Designing a minibinder against a YwqK family antitoxin from Dasania

The starting design is a 66-residue minibinder that lays two helices across the strands and adjoining loops of its target, a YwqK family antitoxin from Dasania, or possibly one domain of it. All structures and outcomes here are computed predictions, and none comes from an experiment.

Target sequence: MKAIHFFTRLISVSLLCAHIHAQAQADFNCPEGTKKIGVAPPSGTQVKCLNEQGERHGPFWMWYSNGQMMQALQFKNGLEHGKQQAWFPNGNLMMEGVSIDGSRNKGFKYFNYYGEPVDIEFKTAP

Starting binder sequence: MTPEEEISLLFIKALRLFGDLQDVRRKIKKSKDPKELESLKKEEEEIYSELVSTMQEMMKADPNAQ

Computed backbone of the complex, before any changes:
């Protein structure tokens, strides 16, 4: 009885670790004509796509050393373009919004460490 | 300073640095002067490095993120 319980718990932990690793790799796709740079955890902490001019183009992902996602950004030829997200080290969302050609004209949502919405205004270029 | 207070200060700093990055990147795209571009790209690198460091400091300050 006791030995069977121990084996079951060990197997469950191993499956969870494999699942987390596979999810991190499956969702990153560089656009045609870009070069993928970097690797996801555990081998690295950043993955990005560069166009022929060496500018960010497509997804940009970065992690904390604990494996939690830090940033999931989208770029078009060096400027933020598309969905932008950042998290606290505990996994709670820090910010989320959509950028258009480097501008946050459509409001971003910001959250404190406990997940509560906060009103924060920043100066942005017109 | 408590961990909560430290993380709150780092949070505000990180959000400001995100905004500064967008501003400098837009200036880089508009610039046609090679000397200005060199200065702006250096500024972008410095802001980006400070943003990453600021977010990593949150992890070190947070006992629940270990």
């Amino acid at each position: 009885m006791k030995a069977i319980h121990f084996f079951t718990r060990l197997i469950s932990v191993s499956l969870l670790c494999a699942h987390i690793h596979a999810q991190a790799q499956a969702d990153f796709n560089c656009p045609e004509g870009t070069k993928k740079i970097g690797v996801a955890p555990p081998s690295g902490t950043q993955v990005k796509c560069l166009n022929e001019q060496g500018e960010r183009h497509g997804p940009f992902w970065m992690w904390y050393s604990n494996g939690q996602m830090m940033q999931a950004l989208q770029f078009k030829n060096g400027l933020e373009h598309g969905k932008q997200q950042a998290w606290f080290p505990n996994g709670n969302l820090m910010m989320e919004g959509v950028s258009i050609d480097g501008s946050r004209n459509k409001g971003f949502k910001y959250f404190n460490y406990y997940g509560e919405p906060v009103d924060i205004e920043f100066k942005t270029a017109p | 300073m408590t961990p909560e207070e430290e993380i709150s200060l780092l949070f505000i700093k990180a959000l400001r640095l995100f905004g500064d990055l967008q501003d400098v990147r837009r200036k880089i795209k508009k610039s046609k002067d090679p000397k200005e571009l060199e200065s702006l790209k250096k500024e972008e690198e410095e802001i980006y490095s400070e943003l990453v460091s600021t977010m990593q400091e949150m992890m070190k300050a947070d006992p629940n993120a270990q």

On the binder's first helix, Ile7, Phe11, Leu15 and Phe18 follow a mostly hydrophobic surface that includes target Phe88, Met94, Met95 and Tyr110. Further along, binder Gln22, Arg25, Arg26 and Lys29 meet more polar target loops. The second helix brings Tyr48, Val52, Met55, Met58 and Met59 against a stretch running from target Phe60 to Pro89, and the binder's tail reaches target Asn66 and Tyr113. Each step makes one change to the binder and is compared with the best design so far.

Step 1. If Phe18→Tyr is engineered into this binder, the target is predicted to find it a looser partner. On the first helix, Phe18 lies against target Gln71, Ala86 and Met95. Tyrosine keeps Met95 but exchanges the others for Arg104. The added hydroxyl probably fits poorly here and displaces the ring, so Phe18 stays.

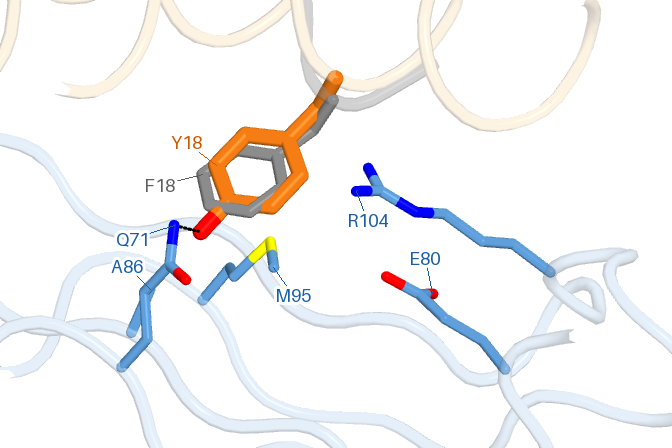
Phe18→Tyr beside target Gln71, Ala86, Met95 and Arg104, with the old side chain gray, the new one orange and the target's residues blue. Dashes in these pictures mark polar contacts in a single prediction; the text goes by what most predictions agree on, which may be fewer bonds.

Step 2. The binder bearing Leu15→Arg is expected to engage the target less tightly than the best design so far. Leu15, in the middle of the first helix, sits among target Tyr110, Ile120 and Phe122. Arginine leaves that group, touching target Met95 and forming a salt bridge with Glu80. The new charge pair apparently cannot repay the lost hydrophobic contact, and the change is dropped.

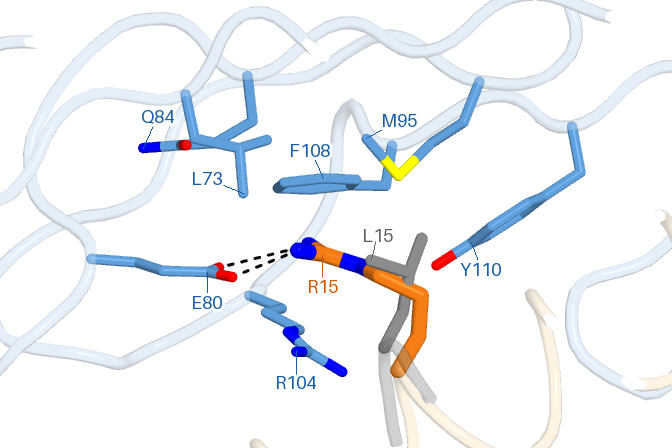
Leu15→Arg, with the old binder laid onto the new pose, near target Glu80, Met95, Arg104 and Tyr110.

Step 3. Note on Leu15→Gln: predicted binding goes down sharply. Glutamine still reaches target Tyr110 and Ile120 but loses Phe122, and binder Phe18 slips off target Ala86. Although close to leucine in size, it brings a polar amide, which likely suits these nonpolar neighbours badly. Leucine remains.

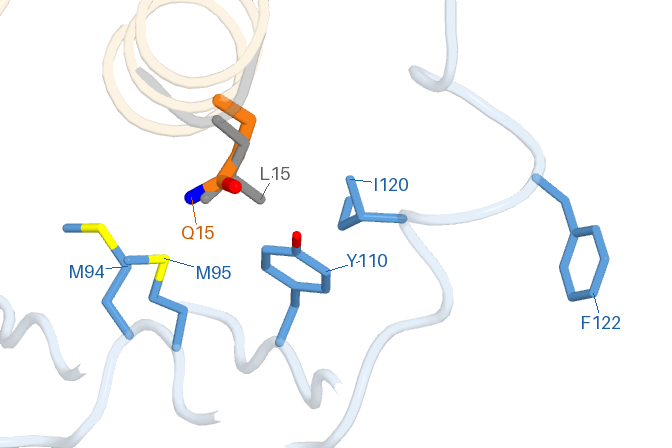
Leu15→Gln among target Met94, Met95, Tyr110, Ile120 and Phe122.

Step 4. With Leu15→Gly, the modelled complex seems much more loosely bound. Without a side chain, the position only grazes target Phe122. Binder Phe18 also loses target Ala86 and Met95, and binder Gln22 loses target Glu80. Glycine can destabilize a helix as well, but the simplest reading of all three replacements is that this site needs nonpolar bulk. Leu15 is kept.

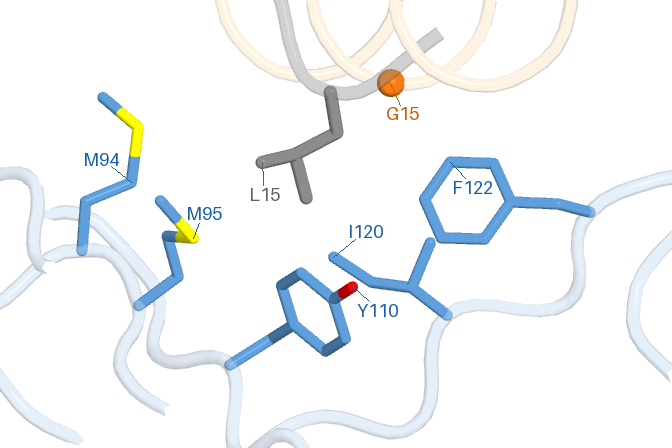
Leu15→Gly with target Tyr110, Ile120 and Phe122 nearby.

Step 5. Gly19→Arg is predicted to favor complex formation strongly. One turn beyond Leu15, glycine has no consistent contact with the target, whereas arginine lies against target Phe122. Binder Leu15 gains target Met95, and hydrogen bonds appear from binder Gln22 to target Ser99 and from binder Asn64 to target Tyr113. The long side chain plausibly covers unused aromatic surface, and replacing glycine may also steady the helix. This becomes the best design so far.

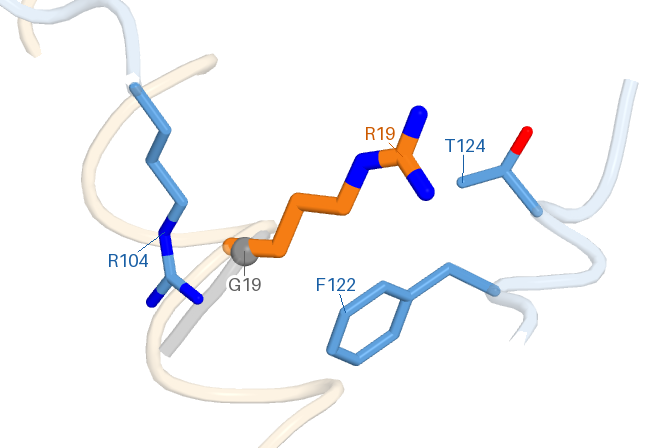
Gly19→Arg near target Arg104, Phe122 and Thr124.

Step 6. If Ile12→Val is introduced, the target is expected to find the binder an essentially unchanged partner. Ile12, on the first helix, only brushes target Ile120, and the shorter valine makes no lasting contact. Binder Ile7 loses target Phe88 and the Asn64 hydrogen bond disappears, at no evident cost. The position appears peripheral, and the change is not carried forward.

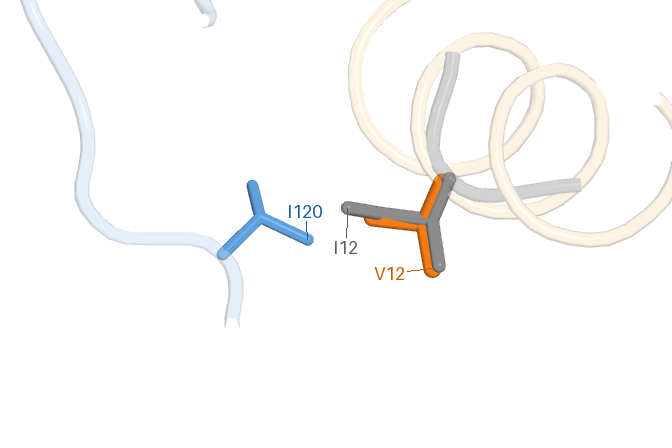
Ile12→Val opposite target Ile120.

Step 7. The binder bearing Ile7→Leu is predicted to engage the target far less tightly than the best design so far. Near the start of the first helix, Ile7 touches target Phe88 and Tyr113, while leucine keeps only Tyr113. Losing Phe88 cannot be the whole explanation, since that was harmless in step 6. Here binder Phe11, Leu15 and Phe18 also lose target Val118, Met94 and Gln71, respectively, suggesting that the different branching shifts the helix. Ile7 stays.

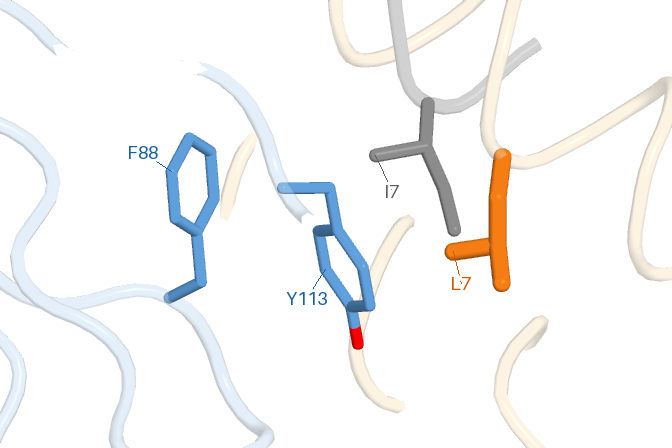
Ile7→Leu beside target Phe88 and Tyr113.

Step 8. Note on Phe11→Glu: computed binding falls steeply. Phe11 nestles among target Phe88, Met94, Phe111, Asn112 and Val118. Glutamate retains Phe88 and Asn112, adding a hydrogen bond to the target's Tyr113 backbone and a salt bridge with its Lys123. Binder Leu15, however, loses target Met94 and Met95. Putting a charge in this largely hydrophobic pocket probably costs more than the polar bonds return, so Phe11 is retained.

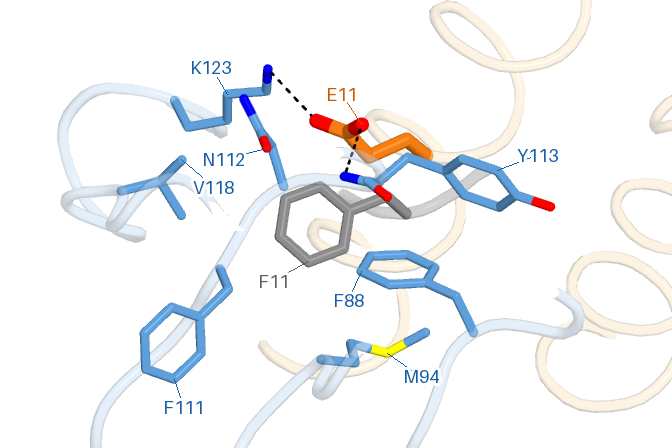
Phe11→Glu among target Phe88, Met94, Phe111, Tyr113, Val118 and Lys123.

Step 9. With Met59→Ile, the complex seems more loosely bound in the prediction. At the end of the second helix, both side chains touch target Tyr64, Asn66 and Pro89, so the local contacts do not explain the result. Across the interface, binder Leu15, Phe18 and Arg19 lose target Met94, Ala86 and Phe122, respectively. The stiffer, branched isoleucine may alter how the binder sits, and it is set aside.

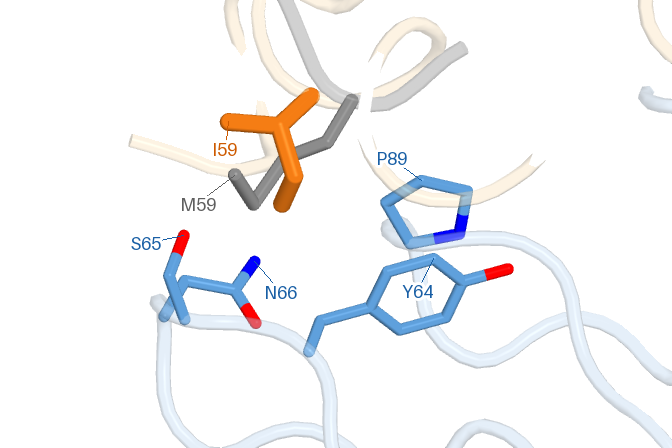
Met59→Ile beside target Tyr64, Asn66 and Pro89.

Step 10. Met59→Lys likely disfavors complex formation in the model. Lysine keeps the same target neighbours and adds a hydrogen bond to Ser65, but binder Leu15 loses target Met95 and binder Gln22 loses its bond to target Ser99. Together with isoleucine, this suggests that the site prefers a side chain both flexible and uncharged. Met59 remains.

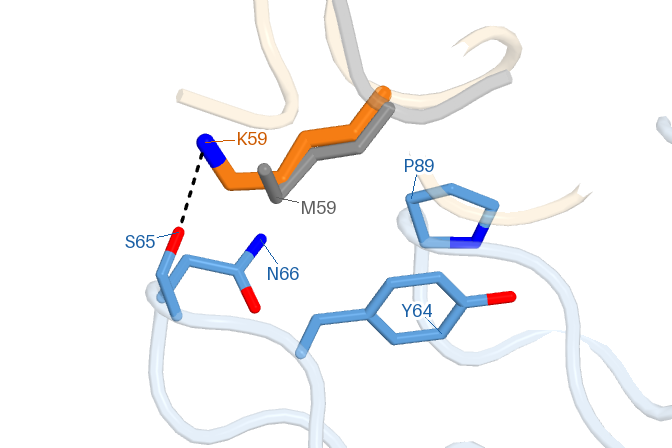
Met59→Lys beside target Tyr64, Ser65, Asn66 and Pro89.

Step 11. If Glu4→Met is built in, the target is predicted to find the binder a tighter partner. At the beginning of the first helix, glutamate touches target Tyr114, while methionine spans both Tyr113 and Tyr114. A nonpolar, sulfur-bearing chain probably suits these rings better than a carboxylate does. The gain comes even though binder Ile7 loses target Phe88 and binder Asn64 loses its bond to Tyr113. Met4 joins Arg19 in the best design so far.

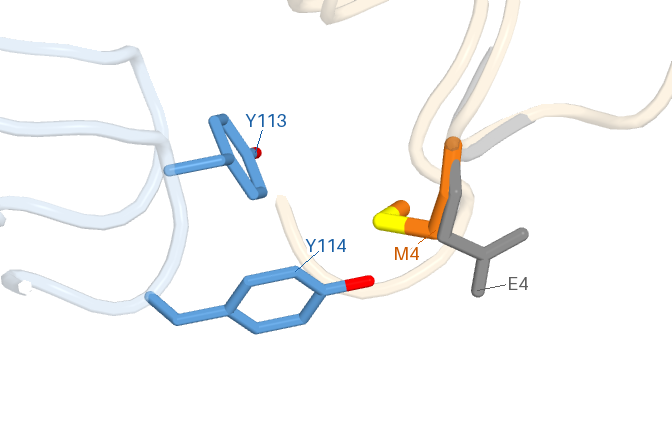
Glu4→Met next to target Tyr113 and Tyr114.

Step 12. The binder bearing Arg25→Gln is expected to engage the target much less tightly than the best design so far. Late in the first helix, Arg25 lies near the like charge of target Arg56, but also rests against Phe75 and forms a salt bridge with Glu80. Glutamine keeps only a simple contact with Glu80. Binder Glu44 and Glu45 now pair with target Arg56, while binder Leu15 loses target Met94 and Met95. Arginine's reach and charge seem to outweigh the repulsion, so it stays.

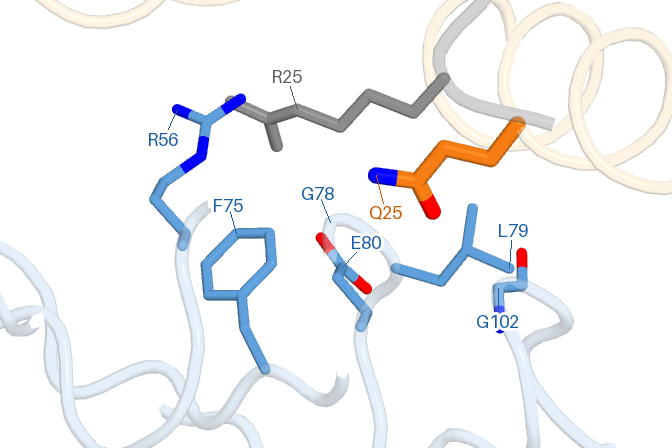
Arg25→Gln near target Arg56, Phe75 and Glu80.

Step 13. Note on Val52→Ile: predicted binding stays about the same. Either side chain, midway along the second helix, meets target Met62. The extra carbon finds no new partner and appears to be merely tolerated. Val52 is kept.

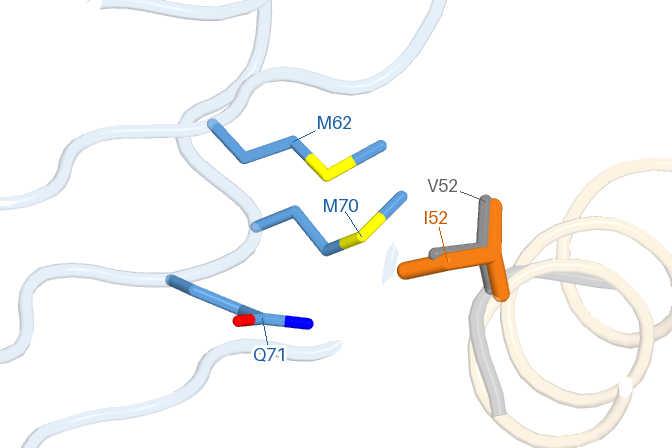
Val52→Ile near target Met62, Met70 and Gln71.

Step 14. With Phe11→Leu, the modelled complex seems more loosely bound. Leucine holds target Phe88 and Met94 but no longer reaches Phe111, Asn112 or Val118. The setback is milder than with glutamate, which suggests that hydrophobic character helps but that filling the pocket takes the larger ring. Phe11 stays.

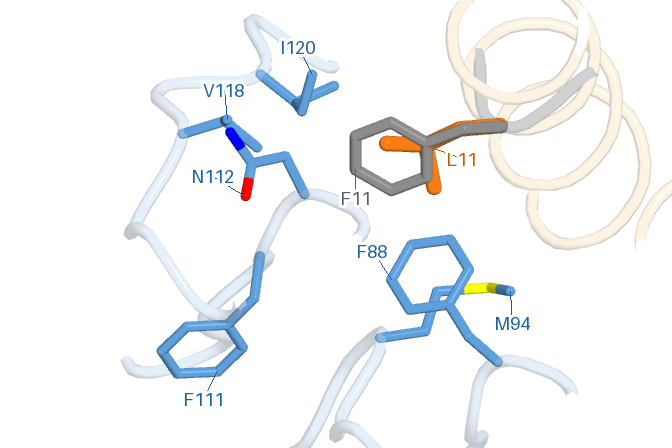
Phe11→Leu among target Phe88, Met94, Phe111, Asn112 and Val118.

Step 15. Arg19→Lys is predicted to leave complex formation largely unaffected. In the current design, Arg19 both lies against target Phe122 and hydrogen-bonds to its backbone. Lysine gives up that bond, keeps the Phe122 contact and also touches target Arg104. The bond therefore seems dispensable, with either long side chain serving. Arg19 is retained.

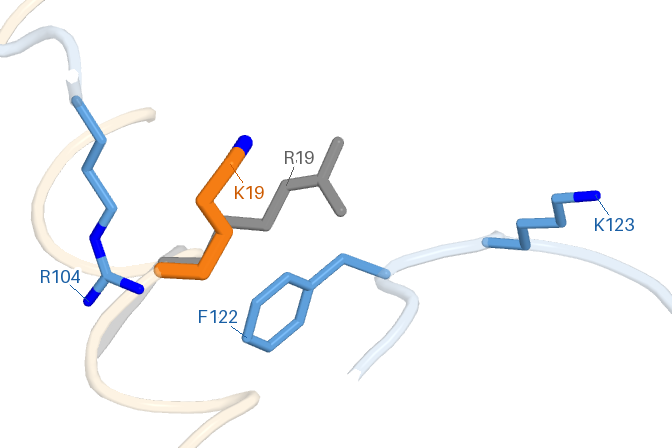
Arg19→Lys near target Arg104, Phe122 and Lys123.

Step 16. If Asp62→Pro is introduced, the target is expected to find the binder a looser partner. In the loop after the second helix, Asp62 touches target Tyr113 and hydrogen-bonds to it. Proline makes no stable contact. Binder Ala65 moves onto Tyr113, but binder Met4 loses it. The missing bond and a stiffer backbone may both contribute, and the change is dropped.

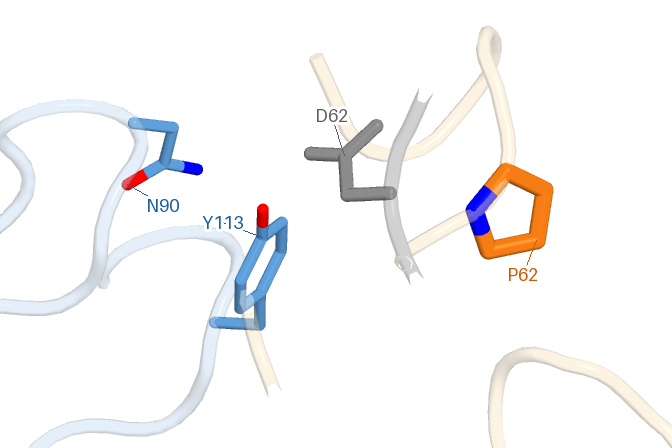
Asp62→Pro near target Asn90 and Tyr113.

The best design overall is the one from step 11, carrying Gly19→Arg and Glu4→Met. It is predicted to bind far better than the starting design, and its interface is modelled with confidence.

Final binder sequence: MTPMEEISLLFIKALRLFRDLQDVRRKIKKSKDPKELESLKKEEEEIYSELVSTMQEMMKADPNAQ

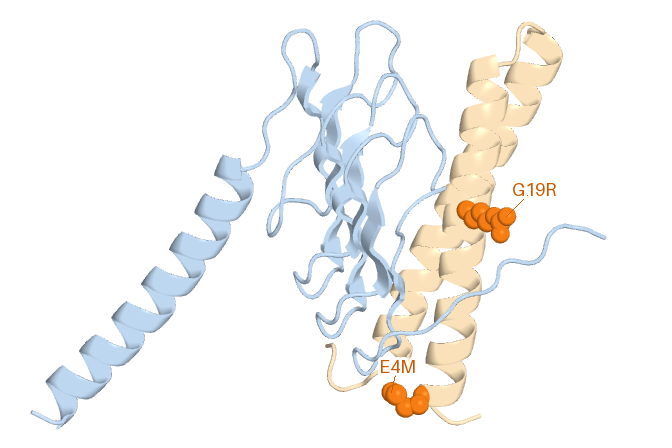
The whole final complex, with the target pale blue, the binder pale orange and the side chains that differ from the start as orange spheres.

For this target, the predictions favor a well-fitted hydrophobic face on the binder's first helix: isoleucine at 7, phenylalanine at 11 and 18, and leucine at 15. They also favor methionine at 4 against target Tyr113 and Tyr114, and arginine or lysine at 19 over target Phe122. Toward the polar end, arginine at 25 suits target Phe75 and Glu80. Elsewhere on the binder, methionine is preferred at 59 and aspartate at 62, while 12 and 52 accept either valine or isoleucine. Binder Tyr48, Met55 and Met58 also line the interface but remain untested.

The predictions argue against polar or smaller side chains at 11 and 15, even where a new salt bridge forms, and against glycine at 19, glutamine at 25 and proline at 62. Seemingly mild swaps also deserve caution, since leucine at 7, tyrosine at 18 and isoleucine at 59 all weaken predicted binding.